# Shaping a minibinder against an MXAN-0049 domain protein

The target was Immunity MXAN-0049 protein domain-containing protein.

Target sequence: MRDYYLLADDGRMAQKVVPSGLGLQKENTFDQLPPISVLEVNTDGAQAYTDWLEKPLPMISERMKTITAKYNPSIQWKRVDLIDSETNLRNVYWAMQVPAVDCLSMQTDFHLNGTVKRLVLDTDKIKAHHFFKVQGILEPYIVVSLDAAESFLRRSLNGFVLQKVEQALRREL

Starting minibinder sequence: MKIRVYKNQFLKDGKIKEKYYLFAYDDGGEILPHKLKEISKEEAKEIVKKNKIPLTEDFDFDDLD

Co-folded model of the target and the binder:
């Protein structure tokens, strides 16, 4: 049984760049993006261009995209150029539409408001997948296999944290 | 605590290069990122032998360093 990890924004990196939109509105959905968007950043020399950026929508660096695409070739990509308004330097990022997998275990538990209380994935339904979203939940969680997680970490990619996700076999009921 | 040792081979300038990595995990399988490090070939051999674990080998034609 392969371990899987929830990939989340690294909230301890308070100095990550926060792009603001020339081409993005409050509706930051992938389908509404043009093939190439331009966003402004205003850095004071202290802000970090991390491999994972959460706002205004999840975006990843070229390095992280190259690895992620090997682990899930079904992801759709749109380019997002981050332009520093002071220096005019450009950093290329990629917004992604990640396919969701129907992989919830019956042991998954929800709060009354419909948010996830205990996320449990079905081992048999995830074993072929390496970088995916979870169908049937409100949260936009991304789950990665151990293999993908180690590939990111050995290349010193940053801006995210990994937390082990619980699995169950359906036959263990 | 569990550890894993990787040998990653990759192509750079027409030559096969290799790097070695140590990963560590707690008993629950959470990754311990502060214990991740690049190690020498000699260190990797010693750790593999001492801990009786396999050397995990990976070959990546797309070098992303």
């Amino acid at each position: 049984m392969r371990d899987y990890y929830l990939l989340a924004d690294d909230g301890r990196m308070a100095q990550k760049v926060v792009p603001s939109g020339l081409g993005l509105q409050k509706e930051n959905t992938f389908d509404q993006l043009p093939p190439i968007s331009v966003l402004e950043v205003n850095t004071d020399g202290a802000q970090a261009y991390t491999d994972w950026l959460e706002k205004p929508l999840p975006m990843i660096s070229e390095r992280m995209k190259t690895i992620t695409a090997k682990y899930n070739p079904s992801i759709q990509w749109k380019r997002v150029d981050l332009i520093d308004s002071e220096t005019n330097l450009r950093n290329v990022y990629w917004a992604m539409q990640v396919p969701a997998v129907d992989c919830l275990s019956m042991q998954t538990d929800f709060h009354l408001n419909g948010t996830v209380k205990r996320l449990v994935l079905d081992t048999d339904k995830i074993k072929a997948h390496h970088f995916f979203k979870v169908q049937g939940i409100l949260e936009p969680y991304i789950v990665v296999s151990l293999d993908a997680a180690e590939s990111f970490l050995r290349r010193s990619l940053n801006g995210f944290v990994l937390q082990k996700v619980e699995q169950a076999l359906r036959r263990e009921l | 605590m569990k550890i894993r040792v990787y040998k990653n081979q990759f192509l750079k300038d027409g030559k096969i290069k290799e790097k070695y990595y140590l990963f560590a995990y707690d008993d629950g399988g959470e990754i311990l990122p502060h214990k991740l490090k690049e190690i020498s070939k000699e260190e990797a051999k010693e750790i593999v032998k001492k801990n009786k674990i396999p050397l995990t080998e990976d070959f990546d034609f797309d070098d992303l360093d």

All structures and effects on binding were computed predictions, not measurements.

## The second strand and the loop that follows

Scoring of p.Tyr25Ala placed its predicted binding below that of the starting design. On the binder's second strand, Tyr25 had rested against target Leu146 and hydrogen-bonded to target Glu150. The variant could not be placed reliably on the target, but alanine has neither ring nor hydroxyl, so both interactions were probably lost. Tyrosine stayed.

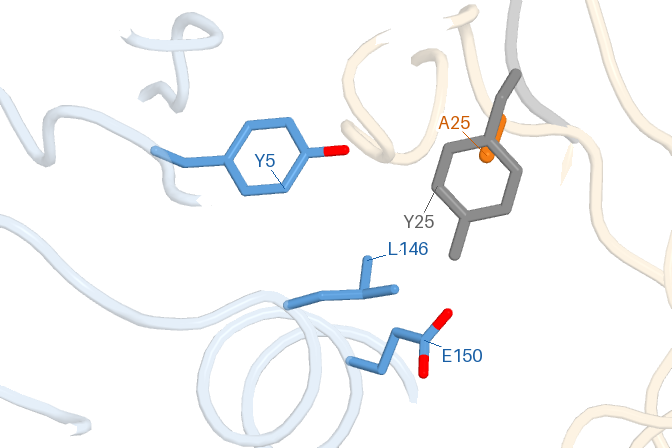
The p.Tyr25Ala variant laid onto the earlier design's pose, with the old side chain gray, the new one orange, and target Tyr5, Leu146 and Glu150 blue. In every panel, a dashed line is a polar contact in that particular model; the text follows the consensus of the predictions, so the two can differ.

Predicted binding rose with p.Glu30Gln, which became the best design so far. In the binder's loop, Glu30 had lain against target Gln163 and Lys164 and hydrogen-bonded to the latter's backbone. Glutamine bonded to the backbone of target Leu162 as well as Lys164. An amide both donates and accepts hydrogen bonds, whereas a carboxylate only accepts, which may explain why glutamine suited this target strand.

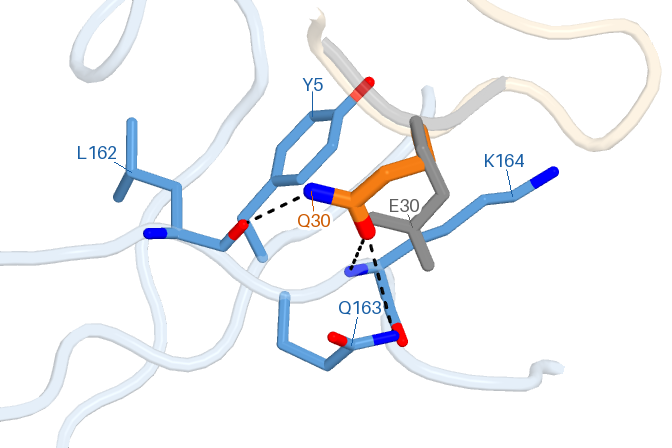
The p.Glu30Gln change beside target Tyr5, Leu162, Gln163 and Lys164.

With p.Ile31Leu, modelled binding weakened sharply, and the change was dropped. The binder's loop residue Ile31 had nestled against target Tyr5 and Leu153, while the variant had no dependable bound arrangement. Leucine matches isoleucine in size but branches farther from the backbone, suggesting that shape mattered here beyond hydrophobicity alone.

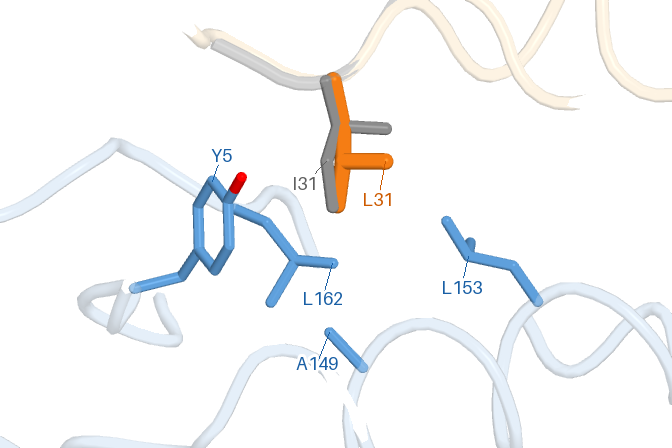
The p.Ile31Leu change beside target Tyr5, Ala149, Leu153 and Leu162.

For p.Gly28Leu, predicted affinity was diminished relative to the best design so far. This binder loop position kept its backbone hydrogen bond to target Lys164, but binder Phe23 lost contact with target Leu153. Glycine allows backbone angles that leucine disfavors, so the loop may have adjusted and disturbed packing elsewhere. Glycine was retained.

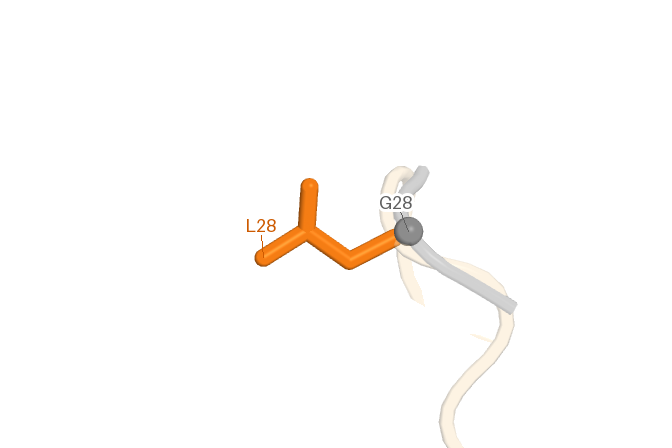
The p.Gly28Leu change, with no target residue near enough to draw.

## The strands facing target Arg154

The verdict on p.Tyr21Phe was improved predicted binding, and it was carried forward with p.Glu30Gln. From the binder's second strand, both the old and the new ring lay against target Arg154. The hydroxyl therefore seemed dispensable, although the unchanged contact did not explain why removing it helped.

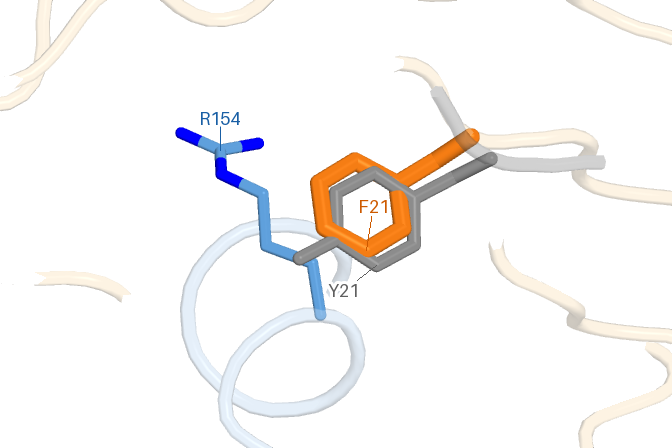
The p.Tyr21Phe change beside target Arg154.

Versus the best design so far, p.Phe23Leu was predicted to bind far worse and was set aside. Phe23, on the binder's second strand, had spanned Glu150, Leu153 and Arg154 of a target helix. The variant's placement was uncertain. Leucine is also hydrophobic, but probably could not cover that surface as a broad, flat ring did.

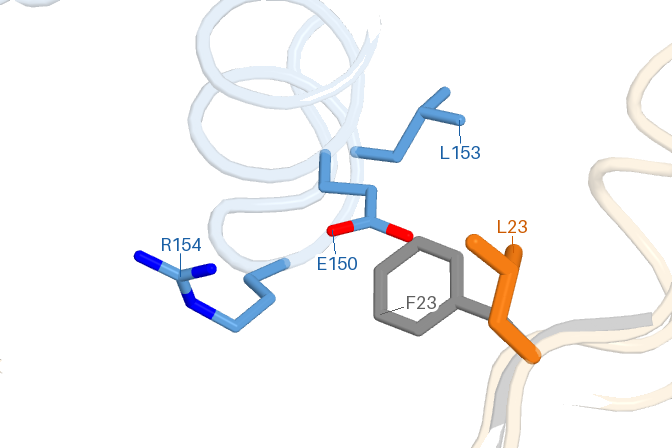
The p.Phe23Leu change beside target Glu150, Leu153 and Arg154.

Scoring put p.Asn8Arg far below the best design so far in predicted binding. Asn8, on the binder's first strand, had leaned on target Arg154. Arginine kept that contact but brought a positive charge close to target Arg154 and Arg155. Repulsion plausibly outweighed a new contact between binder Asp62 and target Lys70, and asparagine stayed.

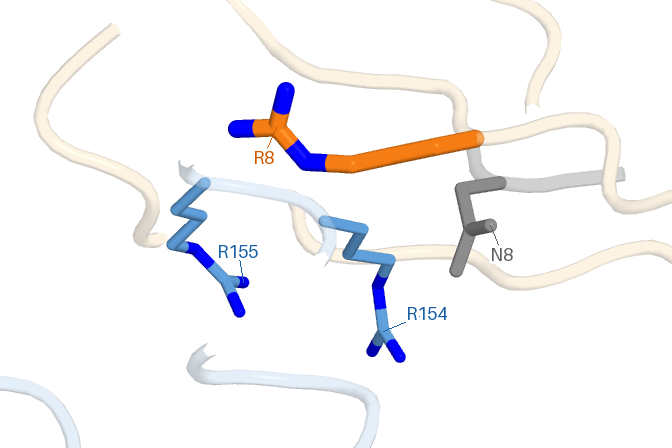
The p.Asn8Arg change beside target Arg154 and Arg155.

Computed binding dropped with p.Phe21Asn, so phenylalanine remained. Where the binder's ring had lain against target Arg154, the shorter, polar asparagine only grazed it. Binder Leu64 also lost contact with target Arg155, although binder Asp63 gained a salt bridge to that residue. The result suggested that an aromatic face made the better partner for the target's Arg154.

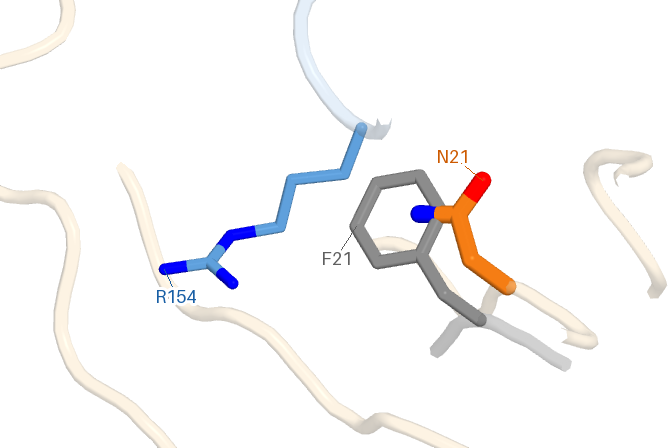
The p.Phe21Asn change beside target Arg154.

## The loop along the target's strands

With p.Gly29Trp, predicted binding weakened greatly, and glycine was kept. The binder's Gly29 had hydrogen-bonded through its backbone to target Tyr5. No trustworthy pose emerged for the variant. A bulky indole may have crowded this close approach or disfavored the loop shape that glycine allowed.

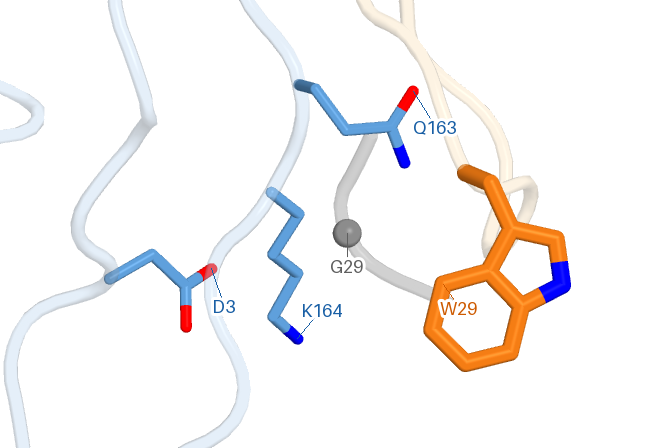
The p.Gly29Trp variant laid onto the earlier design's pose, beside target Asp3, Gln163 and Lys164.

For p.Gln30Arg, expected affinity was much diminished against the best design so far. The binder's Gln30 had bonded to the backbone of target Leu162 and Lys164, whereas the variant could not be positioned with confidence. Arginine is longer, and its side chain donates hydrogen bonds without accepting them. Its positive charge may also have been unwelcome near the target's lysine. Glutamine remained.

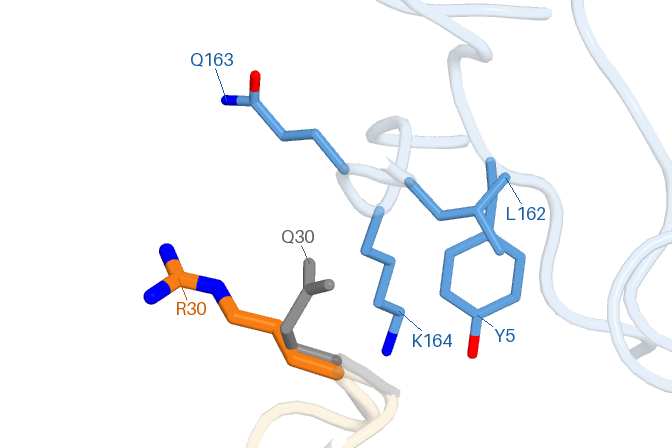
The p.Gln30Arg change beside target Tyr5, Leu162, Gln163 and Lys164.

## Around the target's helices

The bottom line on p.Asp60Trp was far poorer predicted binding. Asp60, on the binder's third strand, had formed salt bridges with target Arg154 and Arg155. Tryptophan lay against target Lys70, Tyr71 and Arg155 but offered no negative charge. The added packing apparently could not replace charge pairing at this basic patch, and aspartate stayed.

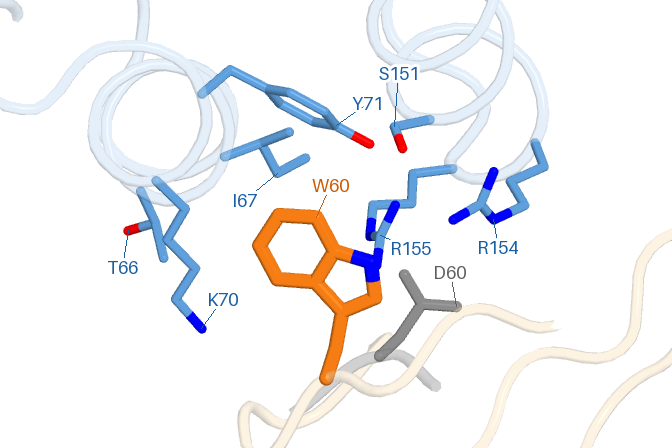
The p.Asp60Trp change beside target Thr66, Ile67, Lys70, Tyr71, Ser151, Arg154 and Arg155.

Versus the best design so far, p.Tyr6Trp was predicted to bind better, and it joined p.Tyr21Phe and p.Glu30Gln. On the binder's first strand, tyrosine and tryptophan each touched and hydrogen-bonded to target Glu150. The indole NH can replace a hydroxyl as a donor, and the larger ring may have fitted more snugly, but the contacts alone did not account for the gain.

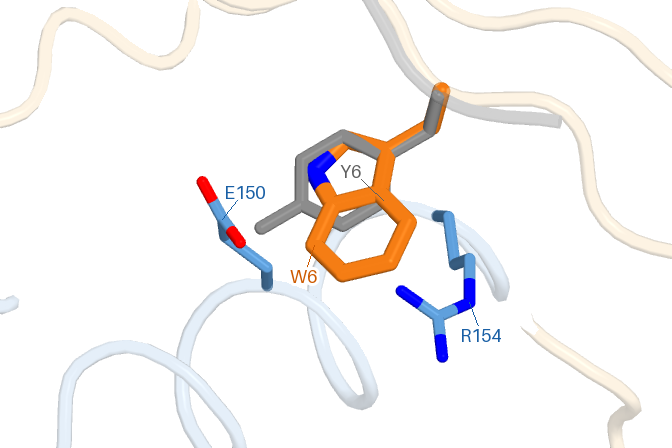
The p.Tyr6Trp change beside target Glu150 and Arg154.

Scoring of p.Pro33Leu left its predicted binding far below that of the best design so far. The binder's loop residue Pro33 had made no consistent target contact. Leucine reached target Leu153, and binder Asp60 gained packing against target Arg155, so the contacts did not explain the loss. Proline, which was kept, restricts the backbone and may have held the loop in a useful shape.

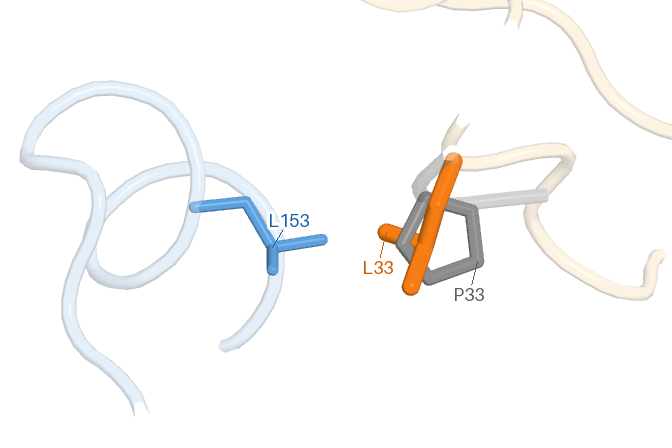
The p.Pro33Leu change beside target Leu153.

Modelled binding fell steeply with p.Asn8Phe, and the change was discarded. Like asparagine, the ring on the binder's first strand touched target Arg154. However, binder Asp62 lost its packing and salt bridge with target Arg155, while binder Asp60 gained a bridge to target Lys70. Since arginine had also fared badly here, bulk as well as charge may have unsettled the surrounding network.

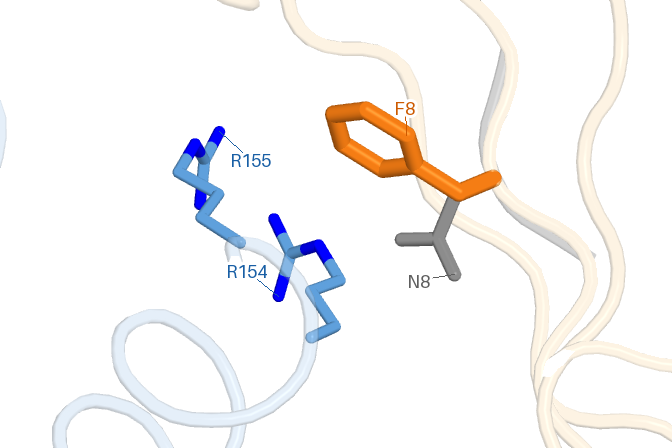
The p.Asn8Phe change beside target Arg154 and Arg155.

## The loop backbone and the acidic third strand

With p.Gly29Phe, computed binding weakened severely, and glycine again stayed. The backbone of binder Gly29 had bonded to target Tyr5, but the variant's pose was too uncertain to show whether that bond survived. Together with the tryptophan result, this pointed to limited room or a need for glycine's backbone freedom, without distinguishing between them.

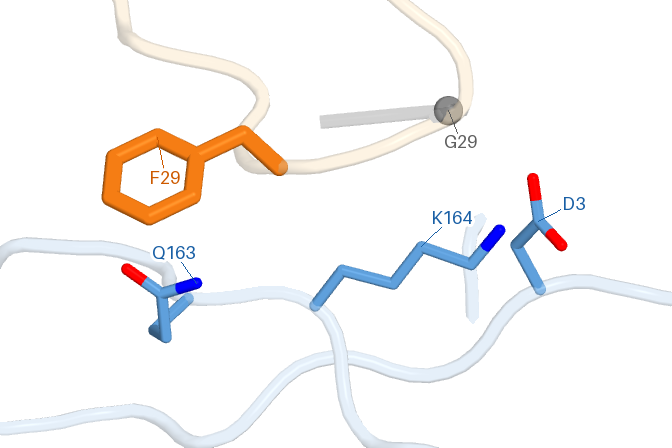
The p.Gly29Phe variant laid onto the earlier design's pose, beside target Asp3, Gln163 and Lys164.

For p.Asp58Glu, predicted affinity was lower than in the best design so far, and aspartate was retained. Both acids formed a salt bridge from the binder's third strand to target Arg154, leaving the difference unexplained by contacts. Glutamate's extra methylene may have worsened the geometry or added flexibility that was costly to restrain.

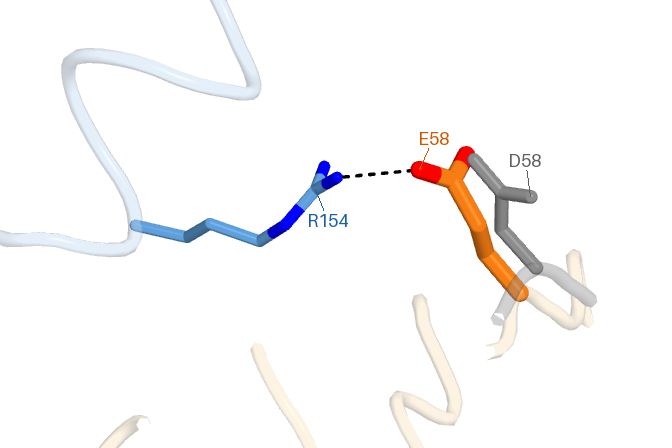
The p.Asp58Glu change beside target Arg154.

## The whole interface

The best design overall was p.Tyr6Trp + p.Tyr21Phe + p.Glu30Gln. It was predicted to bind far better than the starting design, and its interface was modelled with confidence.

Final sequence: MKIRVWKNQFLKDGKIKEKYFLFAYDDGGQILPHKLKEISKEEAKEIVKKNKIPLTEDFDFDDLD

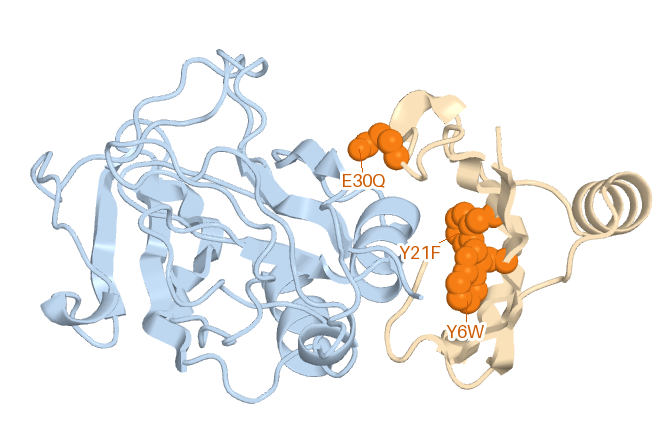
The final complex, with the target pale blue, the binder pale orange, and the side chains changed by p.Tyr6Trp + p.Tyr21Phe + p.Glu30Gln as orange spheres.

Over the target's helical surface at Leu146, Glu150, Leu153 and Arg154, the predictions favored aromatic side chains. Binder Trp6 and Tyr25 supplied rings able to hydrogen-bond to target Glu150, while binder Phe21 and Phe23 supplied flat nonpolar faces. Opposite target Arg154 and Arg155, they favored short acids at binder positions 58 and 60, with a small, neutral asparagine at position 8. Binder Arg4, Leu36, Phe61, Asp62 and Leu64 also made contacts, but were never varied.

Along the target's strands, the predictions favored a binder loop with glycines at 28 and 29, a glutamine amide at 30 to pair with the target backbone, a branched isoleucine at 31 against target Tyr5 and Leu153, and proline at 33. They disfavored replacing the binder's interface rings with smaller side chains, placing arginine near the target's basic residues, lengthening Asp58, trading the charge of Asp60 for packing, and adding bulk at binder positions 8, 28 or 29.